# Changing a nanobody's interface with a sigma-70 region 2 protein

The target was an RNA polymerase sigma-70 region 2 domain-containing protein from Actinomycetes.

Target sequence: MRGKDPGRLSARSNPTLKDRPMLMALAFRMVGSTHDAEDVVQETYARWYAMSPSARAGIKSATAWLVRVAGRICLDHLGSARVRREKYTGEWLP

Starting nanobody, numbered sequentially along the chain: QVQLVESGGGLVQAGGTLKLSCAASGSTYNILAMAWYRQAPGKQRELVASINILDDTNYADSVKGRFTISKDNAENTLYLRMNSLKPEDTAVYYCKAEKYGRGGSYDYWGQGTQVTVSS

Computed backbone of the complex, before any changes:
Amino acid sequence: MRGKDPGRLSARSNPTLKDRPMLMALAFRMVGSTHDAEDVVQETYARWYAMSPSARAGIKSATAWLVRVAGRICLDHLGSARVRREKYTGEWLP
Amino acid sequence: QVQLVESGGGLVQAGGTLKLSCAASGSTYNILAMAWYRQAPGKQRELVASINILDDTNYADSVKGRFTISKDNAENTLYLRMNSLKPEDTAVYYCKAEKYGRGGSYDYWGQGTQVTVSS
């Protein structure tokens, strides 16, 4: 039985554990390091659990929210790394 | 840490239109959702509309079809377009932001802007 009832261990507001491997794969491909990817995923869930009940209730898809936030954290991470990159040939190629 | 300043209120005749703005400044990183509330004299403050980072919107039944919430992330500004205004829409309108931070989430409120609808 799905829904609010006892067949599941997670709270009503928790994202499913199924999303974690997908988020790790996304983060790893963006940041290139298992350590950094784990930090991205941990921060993503920390933000989910910090939301008020009313803000969480307004979210139509927990998976979509997690992907958007993890991607945003990855981009912020990459912006910091890019600032430290040396200019060598005058172009900024990946 | 985040400051919210509402504008665009005023006196308008019934059936009229107003567009409220809420300019956000300071540390706007990690805003999870924004909303408009209103409070009429002698009444409790009530939610009017909300919007989140995925652009999911929610409206009070009393304003559905007449009001539209939107945001401009480049300008850090939240809007409320109010059409077909009625005298019962008369209230002080407040902007709210919910921001992620240490220890959970925190609410930030603007000073409010008065909307008065005359018949």
């Amino acid at each position: 039985m799905r829904g609010k009832d006892p067949g599941r261990l997670s709270a009503r507001s928790n994202p499913t554990l199924k999303d974690r491997p997908m988020l790790m794969a996304l983060a790893f491909r963006m940041v290139g390091s298992t350590h950094d990817a784990e930090d991205v995923v941990q921060e993503t869930y920390a933000r989910w659990y910090a939301m008020s009940p009313s803000a969480r209730a307004g979210i139509k898809s927990a998976t979509a929210w997690l992907v958007r936030v993890a991607g945003r954290i990855c981009l912020d991470h990459l912006g910091s790394a890019r600032v430290r990159r040396e200019k060598y040939t005058g172009e900024w190629l990946p | 840490q985040v400051q919210l300043v509402e504008s665009g209120g005023g006196l308008v005749q019934a059936g009229g239109t107003l567009k409220l703005s809420c300019a956000a400044s300071g540390s706007t990183y990690n805003i999870l959702a924004m909303a408009w509330y209103r409070q009429a004299p002698g009444k409790q403050r009530e939610l009017v509309a909300s919007i989140n980072i995925l652009d999911d919107t929610n409206y009070a039944d009393s304003v559905k079809g007449r009001f539209t919430i939107s945001k401009d992330n480049a300008e850090n500004t939240l809007y409320l377009r109010m059409n077909s205004l009625k005298p019962e829409d008369t209230a002080v309108y407040y902007c709210k932001a919910e921001k992620y931070g240490r220890g959970g989430s925190y609410d930030y409120w603007g000073q409010g802007t008065q909307v008065t609808v005359s018949s």

All structures and judgments of binding here came from prediction, not measurement.

## Trial 1: Leu54Ala

The Leu54Ala variant was predicted to bind far more weakly than the starting design, the first running best. In the binder's CDR2 loop, Leu54 had packed against the target's helical Ala64, Trp65 and Arg68. With alanine, no reliable complex emerged, suggesting that a methyl group was too short to cover this patch.

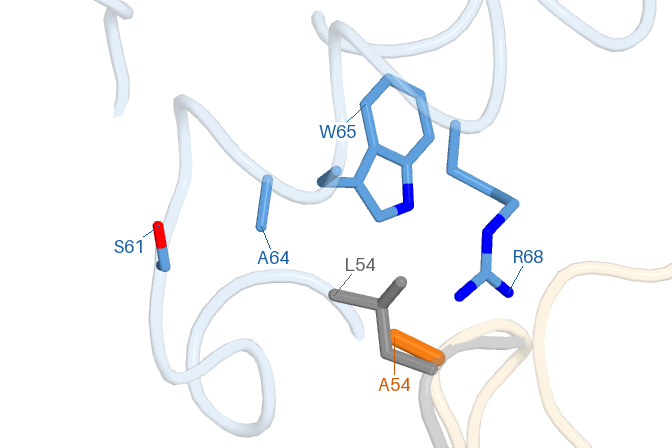
Leu54Ala is overlaid on the earlier pose near target Ala64, Trp65 and Arg68, with the old side chain gray, the new one orange and target residues blue. Dashes in these pictures mark polar contacts in a single prediction; the text follows the consensus of the predictions, so the two can differ.

## Trial 2: Tyr29Asp, Ile53Leu and Tyr100Asn

This triple variant bound far less tightly than the running best in the prediction. Tyr29 in CDR1 had hydrogen-bonded to target Asp76, Ile53 in CDR2 had lain against target Trp65 and Arg68, and Tyr100 in CDR3 had covered target Glu43, Ala46, Arg47 and Ala50. The new pose was uncertain. Charge repulsion near Asp76 and the loss of aromatic surface were plausible but inseparable causes.

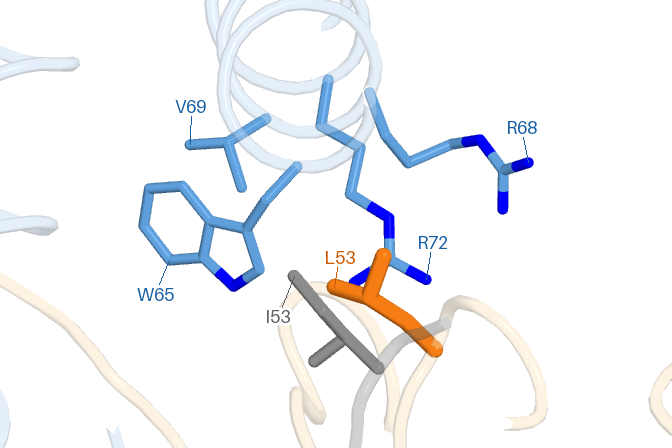
Ile53Leu is shown with target Trp65, Arg68, Val69 and Arg72.

## Trial 3: Ile53Phe and Leu54Met

As a result of Ile53Phe and Leu54Met, predicted affinity decreased. Phe53 kept target Trp65 and Arg68, added Val69 and Pro94, and lacked isoleucine's backbone hydrogen bond to Arg68. Met54 retained leucine's partners. The binder shifted, but these contacts did not clearly explain the decline.

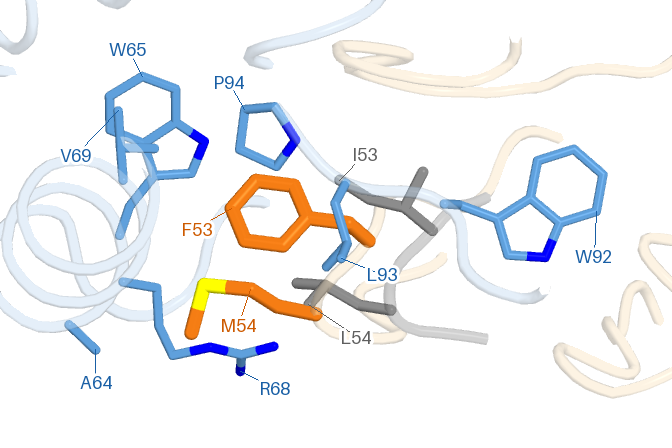
Ile53Phe and Leu54Met appear with target Ala64, Trp65, Arg68, Val69 and Pro94.

## Trial 4: Tyr29Ser, Ile53Phe and Ser105Arg

For the binder carrying Tyr29Ser, Ile53Phe and Ser105Arg, computed association was favored over the running best. Ser29 gave up the contact with target Asp76, while Phe53 spread across target Trp65, Arg68, Val69 and Arg72. Arg105 in CDR3 kept serine's hydrogen bond to the backbone of target Ala50 and leaned on target Ser52.

The pose shifted, bringing binder Leu47 and Ser50 against target Ser54. An aromatic ring plausibly suited the tryptophan, valine and arginine stems around it, although no single change could take the credit. All three were carried forward.

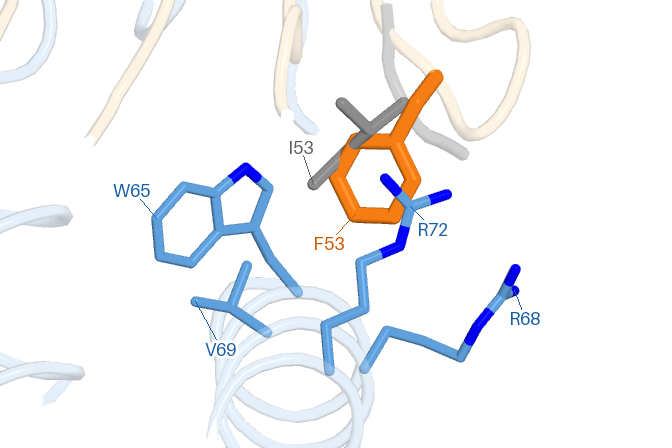
Ile53Phe is shown against target Trp65, Arg68, Val69 and Arg72.

## Trial 5: Tyr100Asp

With Tyr100Asp, predicted affinity was greatly diminished versus the running best. Tyr100 had been resting on target Arg47, Ala50 and Met51, and the variant could not be placed with confidence. A short carboxylate probably made a poor substitute for a ring on this largely nonpolar surface.

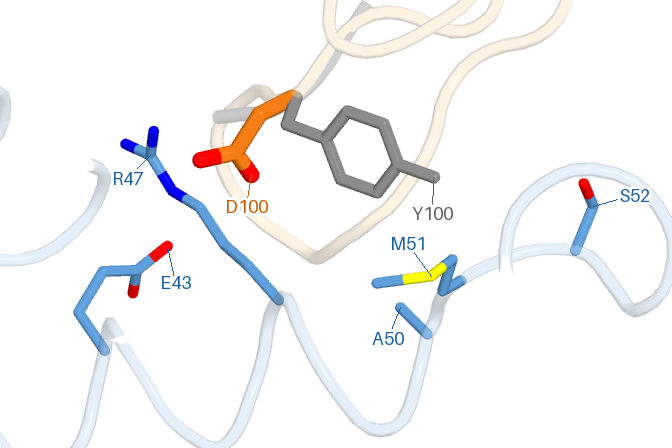
Tyr100Asp is laid onto the earlier pose beside target Glu43, Arg47, Ala50 and Met51.

## Trial 6: Leu54Thr

Modelled binding of the Leu54Thr variant showed a loss relative to the running best. Threonine gained a hydrogen bond to target Trp65 and a backbone one to Arg68, but no longer reached Ala64. As the pose moved, binder Asp56 let go of target Lys60. The new polar contacts apparently did not compensate for a shorter hydrophobic side chain.

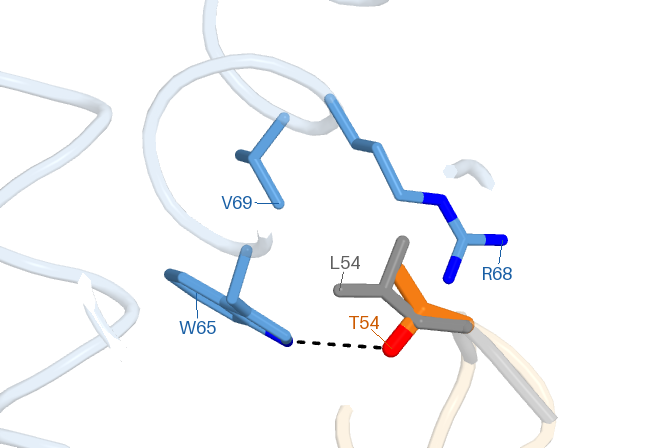
Leu54Thr is shown near target Trp65, Arg68 and Val69, with the old binder laid onto the new pose.

## Trial 7: Ala33Tyr and Tyr100Asn

The variant with Ala33Tyr and Tyr100Asn was expected to bind much more weakly than the running best. Ala33 in CDR1 had only grazed target Ala55, and no dependable pose remained. Tyrosine might have crowded that spot, while asparagine removed the ring from target Arg47, Ala50 and Met51. Either could have been responsible.

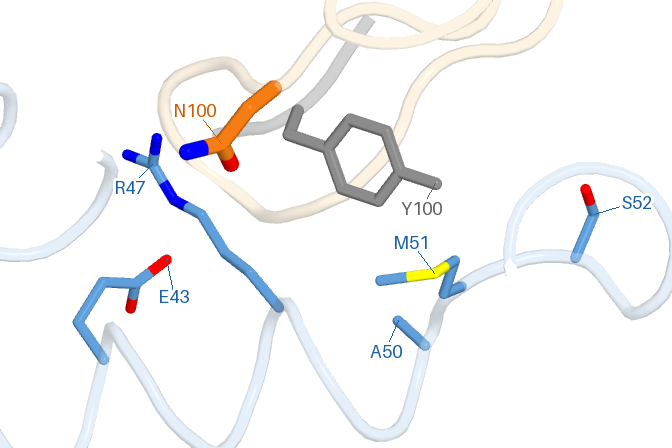
Tyr100Asn is overlaid on the earlier pose near target Arg47, Ala50 and Met51.

## Trial 8: Thr57Asp and Tyr100His

The binder with Thr57Asp and Tyr100His was predicted to hold the target far less tightly than the running best. Position 57 in CDR2 merely brushed target Gly58 before and after. His100 touched target Ala46 and Ala50 but lost Arg47 and Met51, and in the shifted pose binder Asp56 left target Lys60. The smaller, more polar ring was the likelier cause, though it was not tested alone.

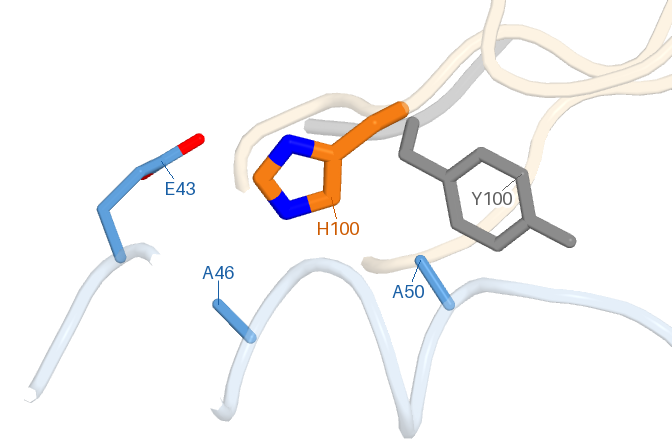
Tyr100His appears with target Glu43, Ala46 and Ala50, with the old binder laid onto the new pose.

## Trial 9: Arg102Ser and Arg105Lys

Following Arg102Ser and Arg105Lys, both in CDR3, computed affinity fell sharply. Arg102 had made only glancing contact with target Glu43, whereas Arg105 had engaged target Ala50 and Ser52. The prediction settled on no trustworthy arrangement. Lysine kept the charge but lacked arginine's flat hydrogen-bonding group, which might have mattered, as might the charge lost at 102.

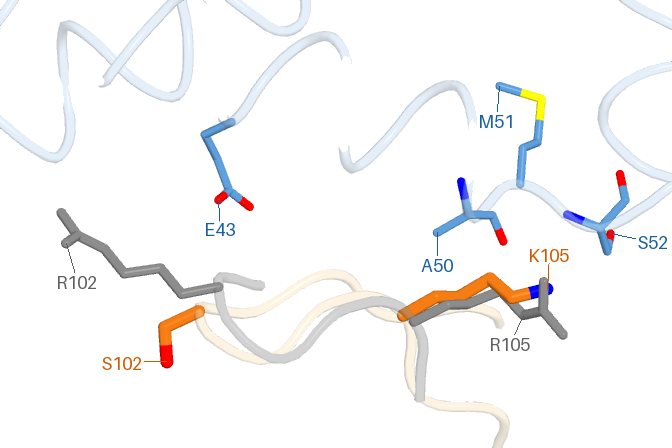
Arg102Ser and Arg105Lys are laid onto the earlier pose near target Glu43, Ala50, Met51 and Ser52.

## Trial 10: Tyr100Arg

For Tyr100Arg, predicted association was strongly disfavored relative to the running best. Arginine formed a salt bridge with target Glu43 and packed on Ala46, Arg47 and Ala50, but lost Met51. Binder Phe53 also lost target Arg68. Since neither charge had helped at position 100, tyrosine's broad, neutral ring seemed to be what this site favored.

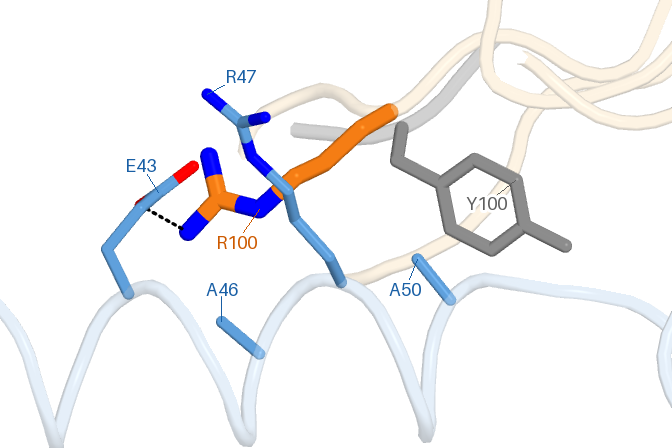
Tyr100Arg is shown with target Glu43, Ala46, Arg47 and Ala50, with the old binder laid onto the new pose.

## Trial 11: Leu54Met

With Leu54Met, modelled affinity improved over the running best. Methionine packed on the same target residues, Ala64, Trp65 and Arg68. Elsewhere, binder Asn30 gained a hydrogen bond to target Asp76, while binder Asp56 lost one to target Lys60. The longer, flexible chain perhaps fitted more closely, though the contacts left this open.

The change was carried forward. Phe53 and Met54 had fared worse together in trial 3, so their value apparently depended on positions 29 or 105.

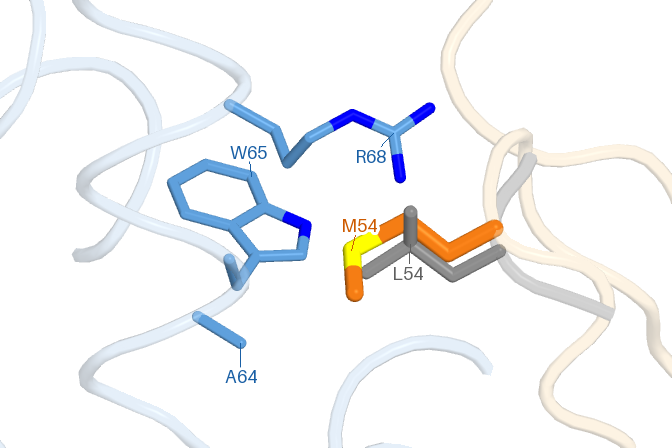
Leu54Met is shown against target Ala64, Trp65 and Arg68.

## Trial 12: Ser50Arg

For the Ser50Arg variant, the binding prediction was a large loss relative to the running best. Ser50 in CDR2 had hydrogen-bonded to the backbone of target Ser54. Arginine yielded no credible pose, probably because so close an approach left little room for a long, charged side chain.

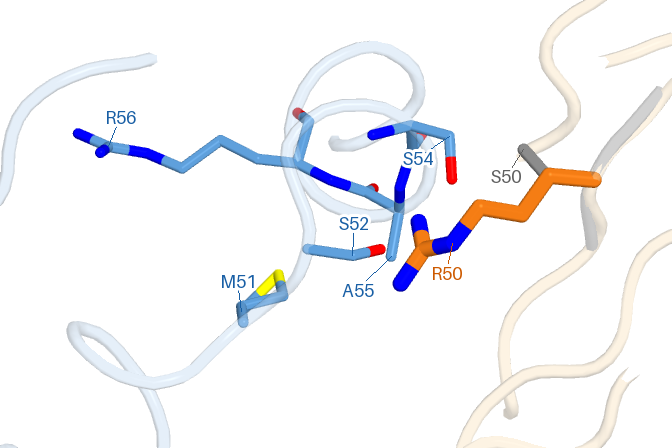
Ser50Arg is overlaid on the earlier pose near target Ser52, Ser54, Ala55 and Arg56.

## Trial 13: Asn30Trp and Asn58Trp

The variant with Asn30Trp and Asn58Trp was predicted to bind more tightly than the running best. Asn30 in CDR1 had hydrogen-bonded to target Arg47 and Asp76. Trp30 kept a bond to Asp76 and packed against Arg47, Val69, Arg72, Ile73 and Asp76, as an indole can offer both a donor and a wide nonpolar face. Trp58 in CDR2 rested on target Ala57, as asparagine had.

The contacts pointed toward Trp30, but the pair was never separated. Both were carried forward.

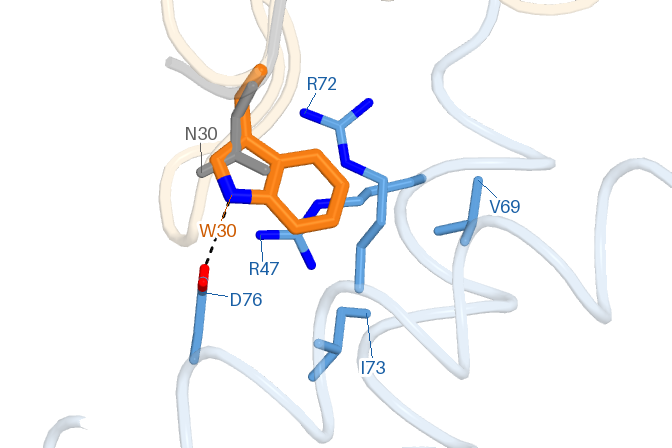
Asn30Trp is shown among target Arg47, Val69, Arg72, Ile73 and Asp76.

## Trial 14: Arg105Tyr

The Arg105Tyr variant bound less tightly than the running best in the model. Tyrosine traded arginine's contact with target Ser52 for packing on Arg47, Ala50 and Met51, and its hydrogen bond moved from the Ala50 backbone to that of Arg47. The binder shifted, and its Tyr37 and Ser50 lost their bonds to target Ser54, which probably outweighed the added packing.

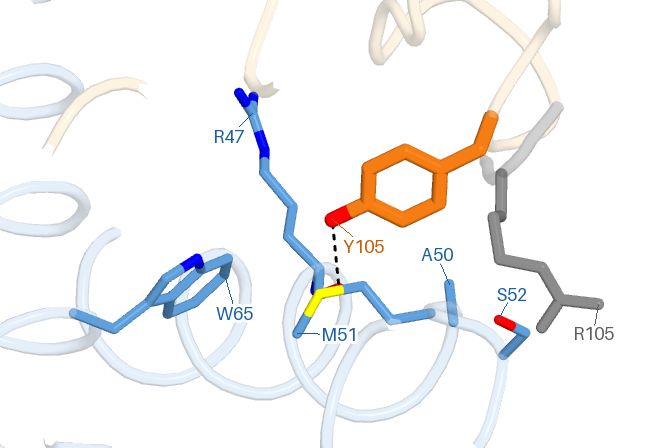
Arg105Tyr appears with target Arg47, Ala50, Met51 and Ser52.

## Trial 15: Trp30Tyr

As a result of Trp30Tyr, expected affinity dropped steeply. Tyrosine left the whole target patch around Val69, Ile73 and Asp76 and only skimmed Glu43. Aromatic character alone seemed insufficient, implicating the indole's size and the placement of its donor.

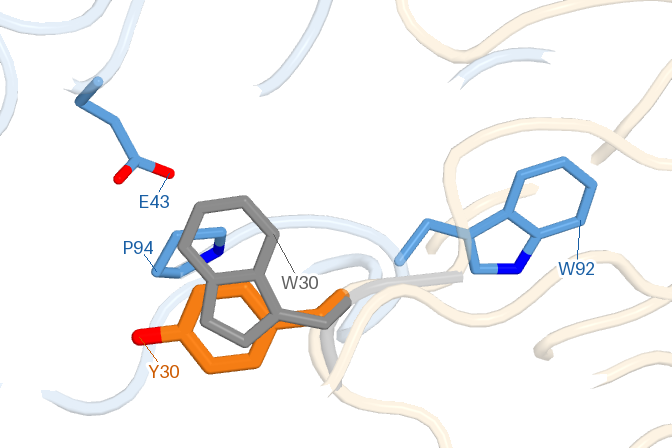
Trp30Tyr is shown with target Glu43, Trp92 and Pro94, with the old binder laid onto the new pose.

## Trial 16: Leu32Phe and Gly101Ala

For the binder carrying Leu32Phe and Gly101Ala, computed association was disfavored relative to the running best. Phe32 in CDR1 added target Arg47 and Met51 to leucine's contact with Trp65, while Ala101 in CDR3 lost glycine's faint touch on Arg47. The pose moved, pulling binder Tyr37, Leu47 and Ser50 off target Ser54. Either extra bulk or a stiffer loop could have caused this.

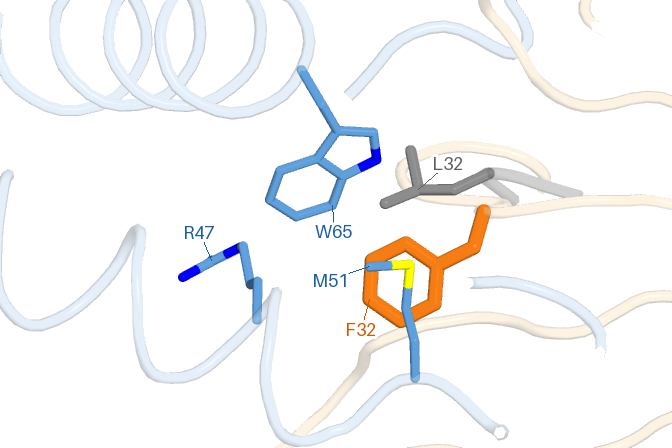
Leu32Phe is shown with target Arg47, Met51 and Trp65, with the old binder laid onto the new pose.

## The overall best design

The best design came from trial 13 and carried Tyr29Ser, Asn30Trp, Ile53Phe, Leu54Met, Asn58Trp and Ser105Arg. It was predicted to bind far better than the start, with a confidently modelled interface.

Final sequence: QVQLVESGGGLVQAGGTLKLSCAASGSTSWILAMAWYRQAPGKQRELVASINFMDDTWYADSVKGRFTISKDNAENTLYLRMNSLKPEDTAVYYCKAEKYGRGGRYDYWGQGTQVTVSS

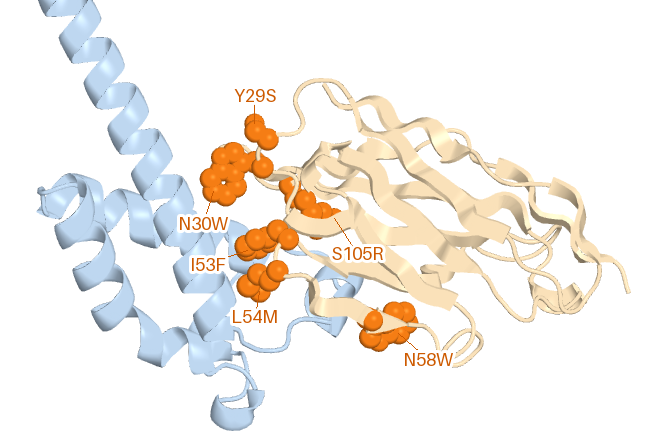
The final complex shows the target in pale blue, the binder in pale orange and side chains differing from the start as orange spheres.

## What the target wanted from a binder

The predictions favored large, neutral side chains on the target's helices. Binder position 30 suited tryptophan, covering target Val69 and Ile73 while bonding to Asp76. Phenylalanine at 53 and a long hydrophobic residue at 54, best methionine in this setting, covered target Trp65 and Arg68. Position 100 favored tyrosine over target Arg47, Ala50 and Met51.

Polar contacts completed the favored interface: binder Arg105 to the backbone of target Ala50, a small serine at 50 and framework Tyr37 to target Ser54, and binder Asp56 to the backbone of target Lys60.

The predictions argued against short residues at 54, charges at 100, tyrosine at 30 and arginine at 50. They also disfavored added bulk that drew the binder away from target Ser54, even when it brought new local contacts.